Designing an antibody against an HNH domain-containing protein

This site on an HNH domain-containing protein posed a mixed chemical problem. Its nonpolar and aromatic side chains, including those of phenylalanine, isoleucine, leucine and tyrosine, lay among the charges of lysine, arginine and glutamate. An antibody Fv had to cover the first group without leaving the second stripped of water and unpaired. All structures and binding effects here came from computation, not experiment.

Target: MKSIIPGEDDKRCFICQKYGPEHVHHCLHGPYRWLADKYGLTVHLCVSCHMLLHDKGRYDRELEALAQEAFESKYSHEEFMQIFQKNWR

Starting Fv: VH: EVQLVQSGAEVKKPGDSLKISCKGSGYTFGFQKIGWVRQKPGKGLEWMGIIFLAIGTTRYSPSSLGQVSISVDKSISTAYLQWSSLKASDTAMYYCARVRPSVADGVLSLYVDYWGQGTLVTVSS VL: QSVLTQPPSVSAAPGQKVTISCSGSNSNIGSTLVSWYQQLPETAPKLLIYENNKRPSGIPDRFSGSKSGTSATLGITGLQTGDEADYYCGTEEDGSDTIVFGTGTKVTVL

A model of the two together, with the target as the first chain:
């Protein structure tokens, strides 16, 4: 699924904006990863940002909330809660 | 291309409320942050706090916590700095700032890449 | 709470070089990246240097930055009267989403 996250593209790291990101980051984790994949709740990250976010968890909360906002802008809050059964905002 | 346009100068009295604004344009709203920086007359730059425009989450400096409120109206890409009761010591220039993450040498850090023009707030009796 | 210490002022004749030190700690400069900001008289600050030593577009190469340990340095070569300004270092405090600025240095061109 192509990402629906505003400002995301596959040419620049979503965090630091440097060219040539090689990693797809799923904004929702664990049991929600497949839903993030299904609904395009993903961003591209460079190697450094990918490692730093995973190692330290930095911006996890912001990316989770941004993913919910992006989904709700395209679909609805009611649909989000029905599908994900959790609120990150 | 990127612009941060702030509301005009304010002359107030102690005890007055005030809300000043910072409107961003020329960039994608997405994963963006706005900071507020205070500069008292003749003094240096002092960080006040940051808001994540997409979700409204805030982080205040110790000196600003409980003294001022930072908020956002996402529909118009505008951040706000607000006092419920101004003091004479709040007299200062207030800048909004677009804050970006950058990465080098295995370190992720924040910096300011664009500054608003400033809003002079004068509080006197 | 953290403070980045800079000399209050430096001065030199046109064409000469000045350096501005910025002294911090392990929780800021030592663990993060340094930026520098120029504030011309009665104007908003402007980004000069980010990522310790990178210049944004439009900043001439006579401005340079470096970092070593818990200290950073801004260098200005070919000093011009238009460089008279206040200069601030800045960095993030230990991943806190909080920026700490230096005390500021006034550059005077003699």
């Amino acid at each position: 699924m192509k990402s629906i996250i505003p400002g995301e593209d596959d040419k620049r790291c979503f965090i630091c904006q440097k060219y040539g990101p090689e990693h797809v980051h799923h904004c929702l984790h664990g049991p929600y990863r497949w839903l993030a994949d299904k609904y395009g709740l993903t961003v591209h990250l460079c190697v450094s940002c990918h490692m730093l976010l995973h190692d330290k968890g930095r911006y996890d909360r912001e990316l989770e909330a941004l993913a919910q906002e992006a989904f709700e802008s395209k679909y609805s809050h009611e649909e989000f809660m029905q599908i994900f059964q959790k609120n990150w905002r | 291309e990127v612009q941060l346009v702030q509301s005009g100068a304010e002359v107030k009295k102690p005890g007055d409320s005030l809300k000043i604004s910072c409107k961003g344009s020329g960039y994608t709203f997405g994963f963006q942050k706005i900071g507020w920086v205070r500069q008292k007359p003749g003094k240096g730059l002092e960080w006040m706090g940051i808001i994540f425009l997409a979700i409204g989450t805030t982080r205040y400096s110790p000196s600003s916590l409980g003294q001022v409120s930072i908020s956002v109206d996402k529909s118009i890409s505008t951040a706000y700095l607000q006092w419920s009761s101004l003091k004479a010591s709040d007299t200062a220039m207030y800048y909004c700032a677009r804050v970006r993450p950058s990465v080098a040498d295995g370190v992720l850090s924040l910096y300011v890449d664009y500054w608003g023009q400033g809003t002079l707030v004068t509080v006197s009796s | 709470q953290s403070v980045l210490t800079q000399p209050p002022s430096v001065s030199a004749a046109p064409g000469q070089k000045v350096t501005i030190s910025c002294s911090g700690s392990n929780s800021n400069i030592g663990s993060t990246l340094v930026s520098w900001y120029q504030q011309l008289p009665e104007t908003a600050p402007k980004l000069l240097i980010y990522e310790n030593n990178k210049r944004p577009s439009g900043i001439p190469d006579r401005f340079s930055g470096s970092k070593s340990g818990t200290s950073a340095t801004l260098g200005i070569t070919g000093l011009q009267t238009g460089d008279e300004a206040d200069y601030y270092c800045g960095t993030e405090e230990d991943g806190s989403d909080t920026i700490v600025f230096g005390t500021g240095t006034k550059v005077t061109v003699l």

Numbering is sequential along each chain. Antibody residues are marked heavy or light, and unmarked residues are the target's.

The first mutant combined heavy I55Q+G106V with light D97I. Heavy Ile55 had rested on Glu62 and Ala65, heavy Gly106 had grazed Leu52, and light Asp97 had paired with Arg58. After these changes, the binder was predicted to bind far more loosely. No reliable pose emerged, so the cause remained open.

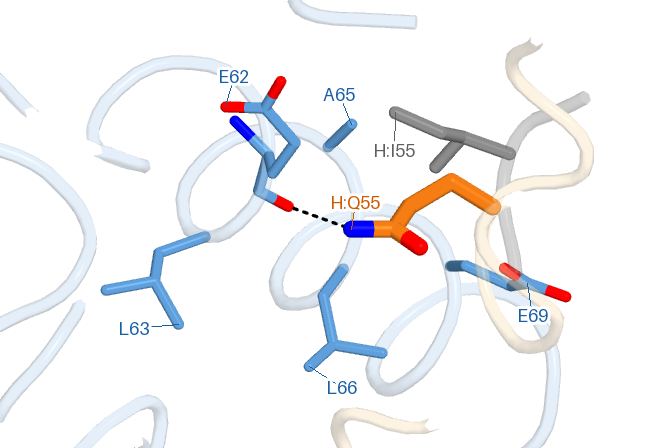
Heavy I55Q near Glu62 and Ala65, with the old side chain gray, the new one orange and target residues blue. Only one of the repeated predictions is pictured each time, with dashes for its possible hydrogen bonds; the description keeps to bonds found in a majority of the models.

Heavy L108Y changed a CDR-H3 leucine lying against Arg58 and Tyr59. Given this change, the mutant was expected to fall short of the running best. The tyrosine kept both neighbors, reached Leu52 and hydrogen-bonded to Tyr59, but heavy Lys74 stopped packing against Glu69. The bulky ring may have shifted the fit.

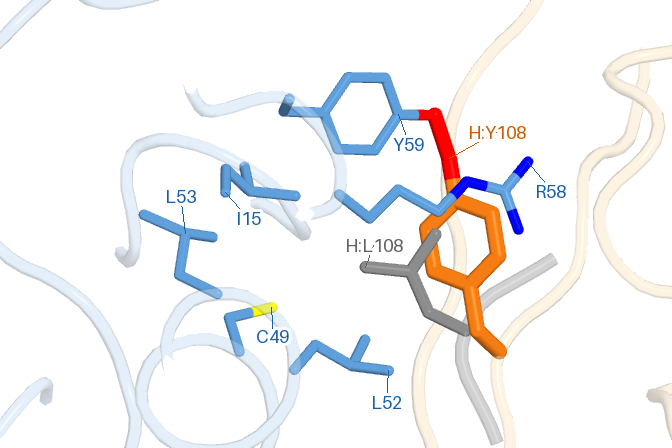
Heavy L108Y among Leu52, Arg58 and Tyr59.

Light T32S trimmed a CDR-L1 threonine with no lasting target contact. The calculation suggested essentially unchanged predicted binding, and the starting design stayed. Serine made no steady contact either.

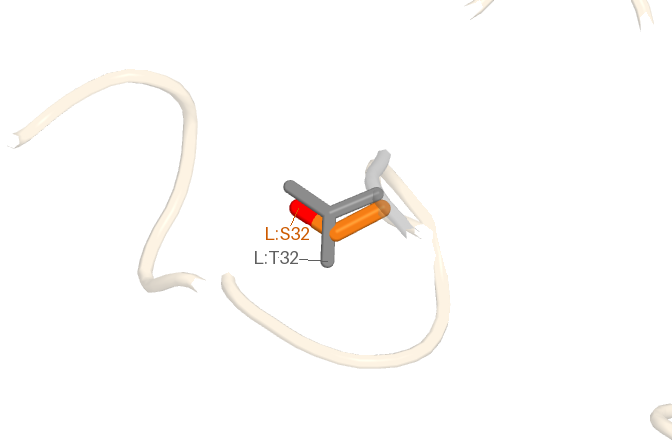
Light T32S, with no target residue close enough to draw.

Heavy F31S+I55L+L110Y came next. Heavy Phe31 had nestled among Phe14, Ile15, Tyr59 and Leu63, heavy Ile55 against Glu62 and Ala65, and heavy Leu110 at the fringe of Arg58 and Tyr59. The mutant showed greatly reduced predicted binding and had no dependable pose. Losing the ring from that nonpolar patch was a plausible cause, though not an isolated one.

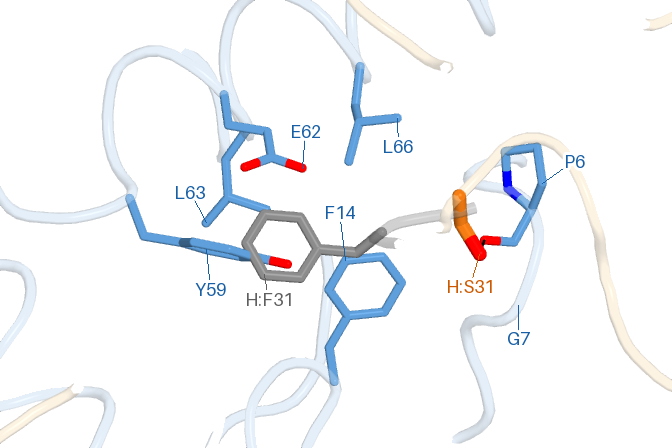
Heavy F31S near Phe14, Tyr59 and Leu63.

Heavy P101V replaced a CDR-H3 proline that touched Ile15. After this change, the binder was predicted to bind more tightly, and it became the running best. Valine still met Ile15, while heavy Lys74 lost its packing on Glu69. The contacts did not explain the gain; perhaps the loop settled better without proline's backbone constraint.

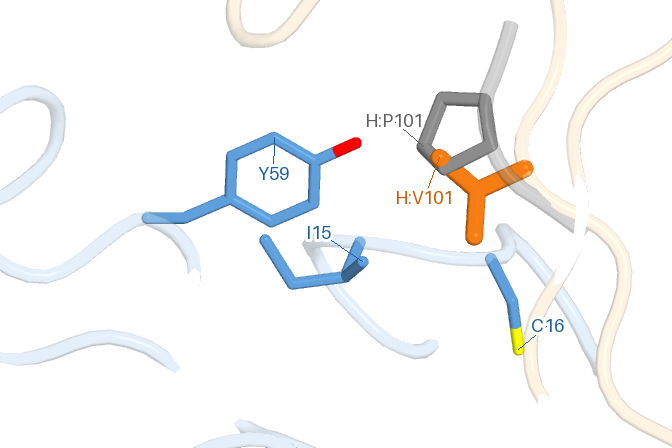
Heavy P101V beside Ile15, Cys16 and Tyr59.

Heavy F52Q removed a CDR-H2 ring lying on Tyr59 and Glu62. The mutant was expected to roughly equal the running best, and was not kept. Glutamine only brushed Glu62, but heavy Lys33 paired with that glutamate, heavy Val101 reached Tyr59 and heavy Leu108 reached Leu52, possibly compensating.

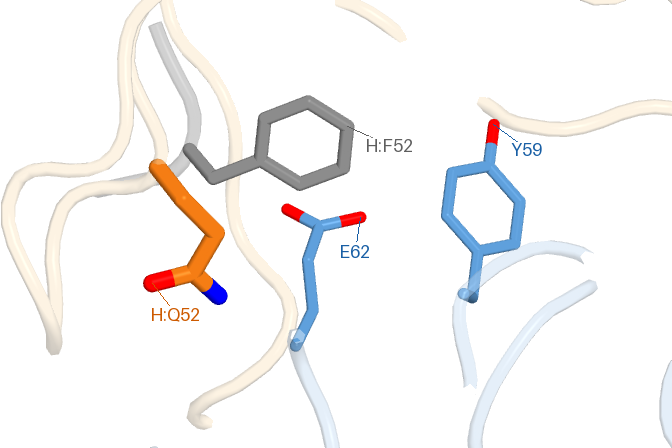
Heavy F52Q beside Tyr59 and Glu62.

Light T32S was tried again on the new background, where the threonine still lacked a steady partner. Modelled binding came out about the same, and the running best stood. Serine also stayed clear of the target.

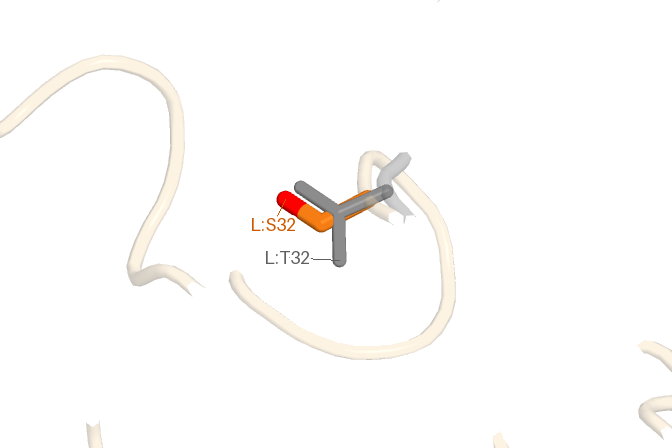
Light T32S, with no target residue in drawing range.

Heavy F52W+L108I was paired with light G95R. Heavy Phe52 had covered Tyr59 and Glu62, heavy Leu108 had leaned on Arg58, and light Gly95 had skimmed it. The mutant showed reduced predicted binding. The isoleucine met Leu52 and made a backbone hydrogen bond to Arg58, but the tryptophan missed Tyr59. The new arginine lay against Lys56 and Arg58, where repulsion may have contributed.

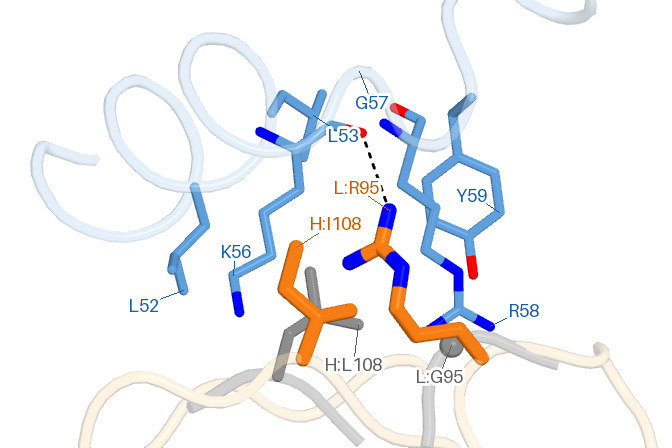
Heavy L108I and light G95R near Leu52, Lys56 and Arg58.

Heavy G30F+G106S came with light E92G. Heavy Gly30 had been just within reach of Pro6 and Phe14, and heavy Gly106 of Leu52, while light Glu92 had a salt bridge to Arg58. After these changes, the binder was predicted to bind more loosely. The phenylalanine found Pro6 and the serine added little. The salt bridge vanished and heavy Ile55 left Ala65 and Leu66, either of which could have hurt.

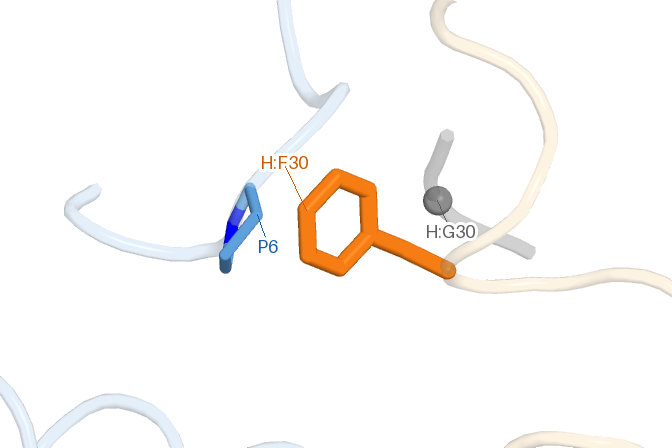
Heavy G30F beside Pro6.

Heavy G106K+L108I with light G95F altered a glycine near Leu52, the leucine on Arg58 and a glycine near Arg58, respectively. The mutant was expected to fall far short of the running best. The lysine and phenylalanine made only glancing contact, the isoleucine lay on Tyr59 instead of Arg58, and light Asp97 lost a hydrogen bond to Tyr59. The added bulk may have disturbed this region.

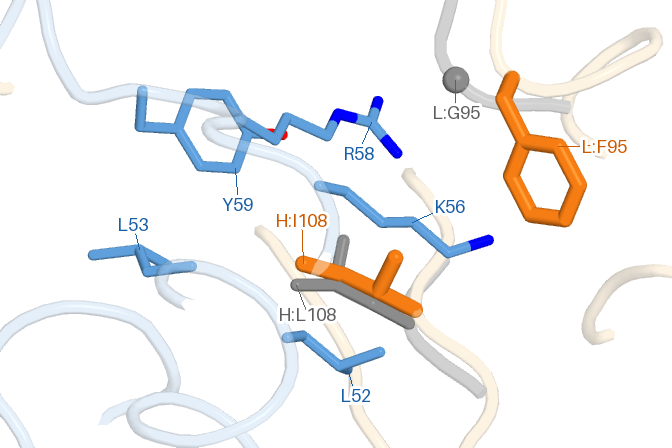
Heavy L108I and light G95F around Arg58 and Tyr59.

Heavy F31L+L108P with light E51V changed the ring in the nonpolar patch, the leucine on Arg58 and a glutamate paired with Lys18. Computed binding was much poorer. Heavy Leu31 retained only Phe14, the proline met Leu52 instead of Arg58, and the valine had no steady partner. Lost packing and the lost charge pair probably compounded each other.

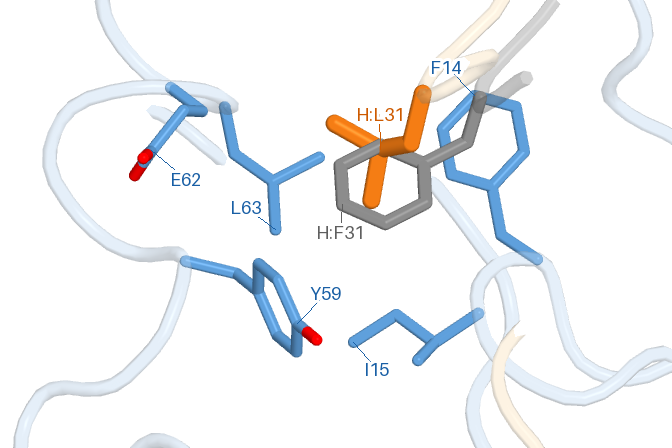
Heavy F31L near Phe14, Ile15, Tyr59 and Leu63.

Heavy R100T was joined by light D94Q+G95E. Heavy Arg100 had lain along Gln17, light Asp94 had no regular contact, and light Gly95 had skimmed Arg58. The mutant showed reduced predicted binding. The glutamate gained a salt bridge to Lys56, but neither threonine nor glutamine engaged the target. Threonine was probably too short to reach Gln17.

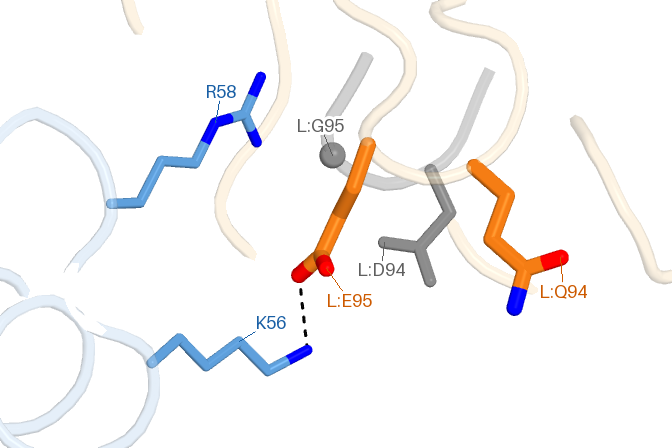
Light G95E and D94Q near Lys56 and Arg58.

Heavy F31W+G106P+L110F altered the ring in the nonpolar patch, the glycine near Leu52 and the leucine bordering Arg58 and Tyr59. After these changes, the binder was predicted to bind far more loosely. Tryptophan kept the old ring's partners and added Glu62, phenylalanine met Tyr59, and proline hardly touched Leu52. The contacts did not account for the loss, though crowding or loop strain might.

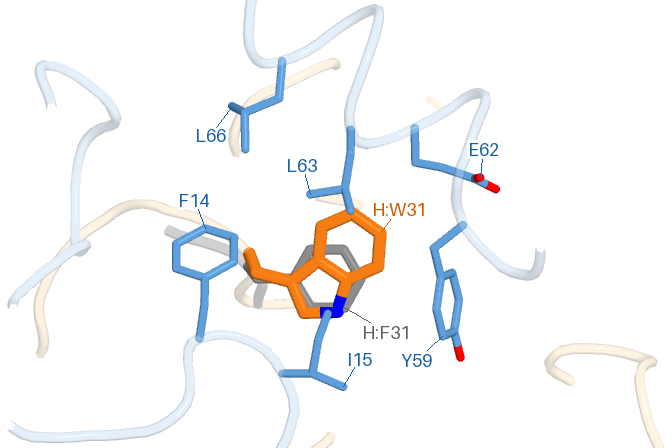
Heavy F31W among Phe14, Ile15, Tyr59, Glu62 and Leu63.

In heavy F29N+R100M+G106D, the old phenylalanine had brushed Pro6 and Gly7, the arginine had lain on Gln17, and the glycine had grazed Leu52. This mutant was expected to surpass the running best, and replaced it. Asparagine settled against Phe14, methionine kept Gln17, and aspartate stayed at the margin by Ser48 and Leu52. Heavy Arg59 gained a salt bridge to Glu62, while heavy Leu108 left Arg58. Methionine apparently supplied arginine's reach without its charge, but no change could be credited alone.

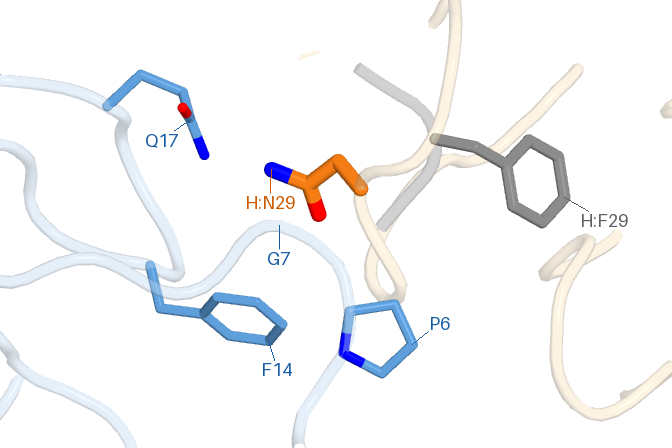
Heavy F29N near Pro6, Gly7, Phe14 and Gln17.

Heavy F31N+A54S+V101N put polar groups in place of the ring in the nonpolar patch, an alanine skirting Leu66 and Glu69, and a valine now on Ile15, Cys16 and Tyr59. Modelled binding was much poorer. Heavy Asn31 hydrogen-bonded to the Phe14 backbone but lost the ring's other partners, heavy Asn101 hydrogen-bonded to Tyr59 but lost Cys16, and serine only brushed Leu66. The new bonds probably could not repay the lost nonpolar burial.

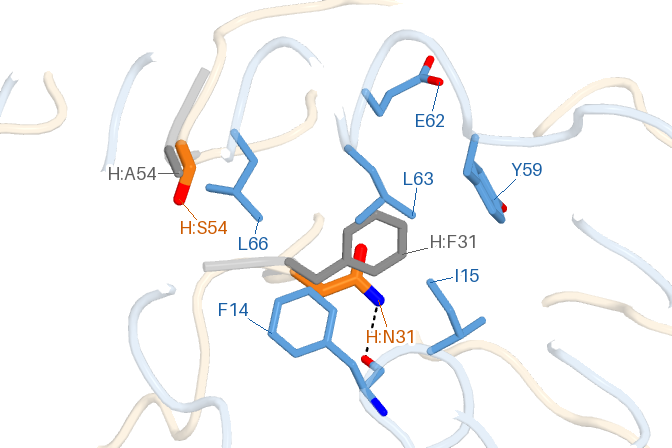
Heavy F31N and A54S near Phe14, Tyr59 and Leu66.

Heavy I55D changed the isoleucine spanning Glu62, Ala65 and Leu66 on a target helix. The mutant showed reduced predicted binding. Aspartate touched only Glu62, and although heavy Lys33 paired with that glutamate, heavy Phe31 lost Leu63 and heavy Gly30 lost its backbone bond to Pro6. An acid seemed ill suited to a nonpolar surface next to another acid.

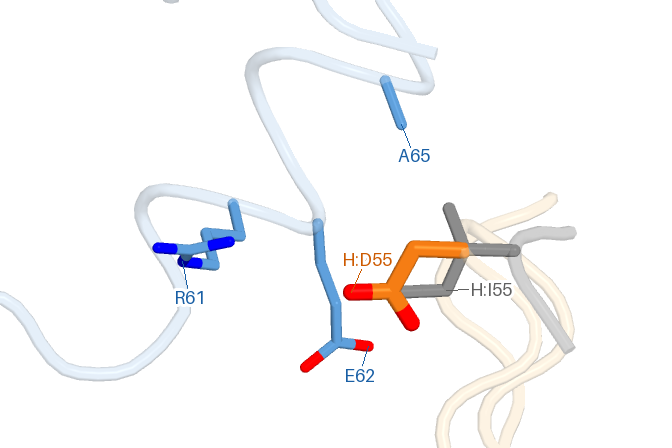
Heavy I55D near Glu62 and Ala65, with the old binder laid onto the new pose.

Light D97E lengthened an aspartate that paired with Arg58 and hydrogen-bonded to Tyr59. After this change, the binder was predicted to bind more loosely. Glutamate kept both interactions, but heavy Arg59 lost Glu62 and heavy Ile55 lost Leu66. The extra methylene may have nudged the neighboring CDR-H2 out of place.

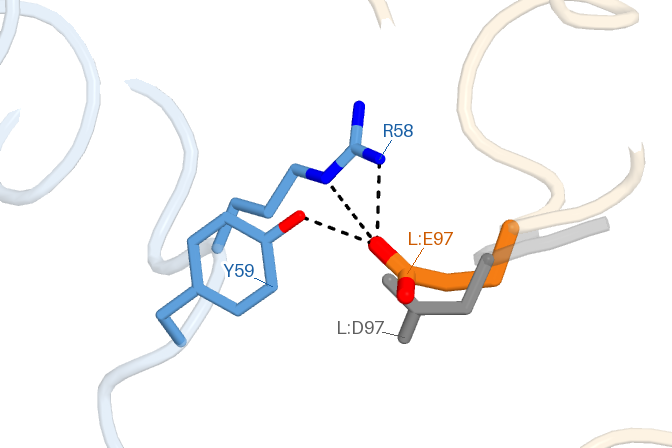
Light D97E beside Arg58 and Tyr59.

Heavy Q32E+L110I was combined with light K54E. Neither heavy Gln32 nor light Lys54 had a steady contact, and heavy Leu110 had only bordered Arg58 and Tyr59. The mutant was expected to surpass the running best, and took its place. The new residues touched little, with heavy Glu32 just reaching Gln17, but heavy Thr28 hydrogen-bonded to Gln17 and heavy Leu108 regained Arg58. The benefit may have been indirect, through loop positioning or added negative charge.

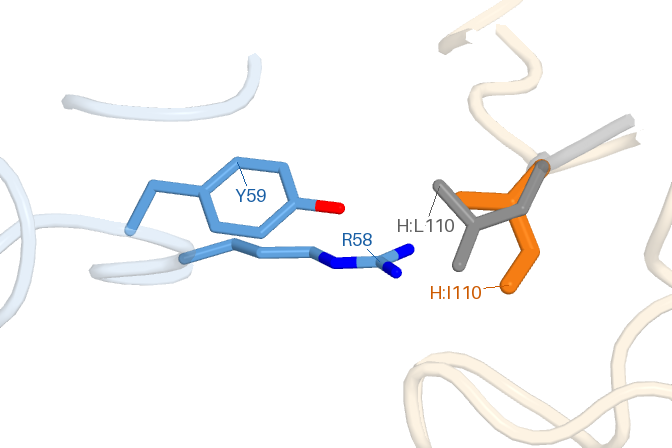
Heavy L110I near Arg58 and Tyr59.

That mutant was the best overall, carrying heavy F29N+Q32E+R100M+P101V+G106D+L110I and light K54E. Its modelled interface was confident, and its predicted binding far exceeded that of the start.

Final Fv: VH: EVQLVQSGAEVKKPGDSLKISCKGSGYTNGFEKIGWVRQKPGKGLEWMGIIFLAIGTTRYSPSSLGQVSISVDKSISTAYLQWSSLKASDTAMYYCARVMVSVADDVLSIYVDYWGQGTLVTVSS VL: QSVLTQPPSVSAAPGQKVTISCSGSNSNIGSTLVSWYQQLPETAPKLLIYENNERPSGIPDRFSGSKSGTSATLGITGLQTGDEADYYCGTEEDGSDTIVFGTGTKVTVL

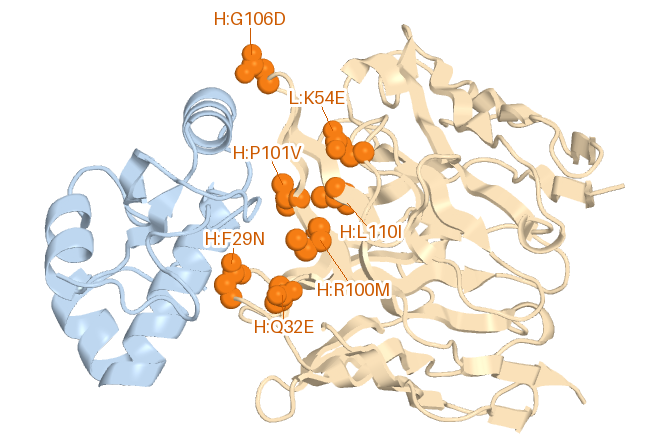
The whole final complex, target pale blue and binder pale orange, with changed side chains as orange spheres.

The predictions favored a nonpolar center: phenylalanine at heavy 31 against Phe14, Ile15, Tyr59 and Leu63, valine at heavy 101 on Ile15 and Tyr59, isoleucine at heavy 55 along the helix, and leucine at heavy 108 by Leu52 and Arg58. Every replacement of heavy Phe31 fared much worse, though always alongside other changes, whereas heavy 52 tolerated glutamine. Heavy Met100 offered a long side chain to Gln17, heavy Asn29 bonded to the Phe14 backbone, and heavy Gly30 and Val103 made backbone hydrogen bonds to Pro6 and Lys18.

Around that center, the favored design matched charges: light Glu92 and Asp97 with Arg58, light Glu51 with Lys18, heavy Arg59 with Glu62, and heavy Lys74 with Glu69. The predictions argued against an acid at heavy 55, tyrosine at heavy 108 and a longer acid at light 97. Less directly, they disfavored positive charge near Lys56 and Arg58, and trading nonpolar packing for hydrogen bonds.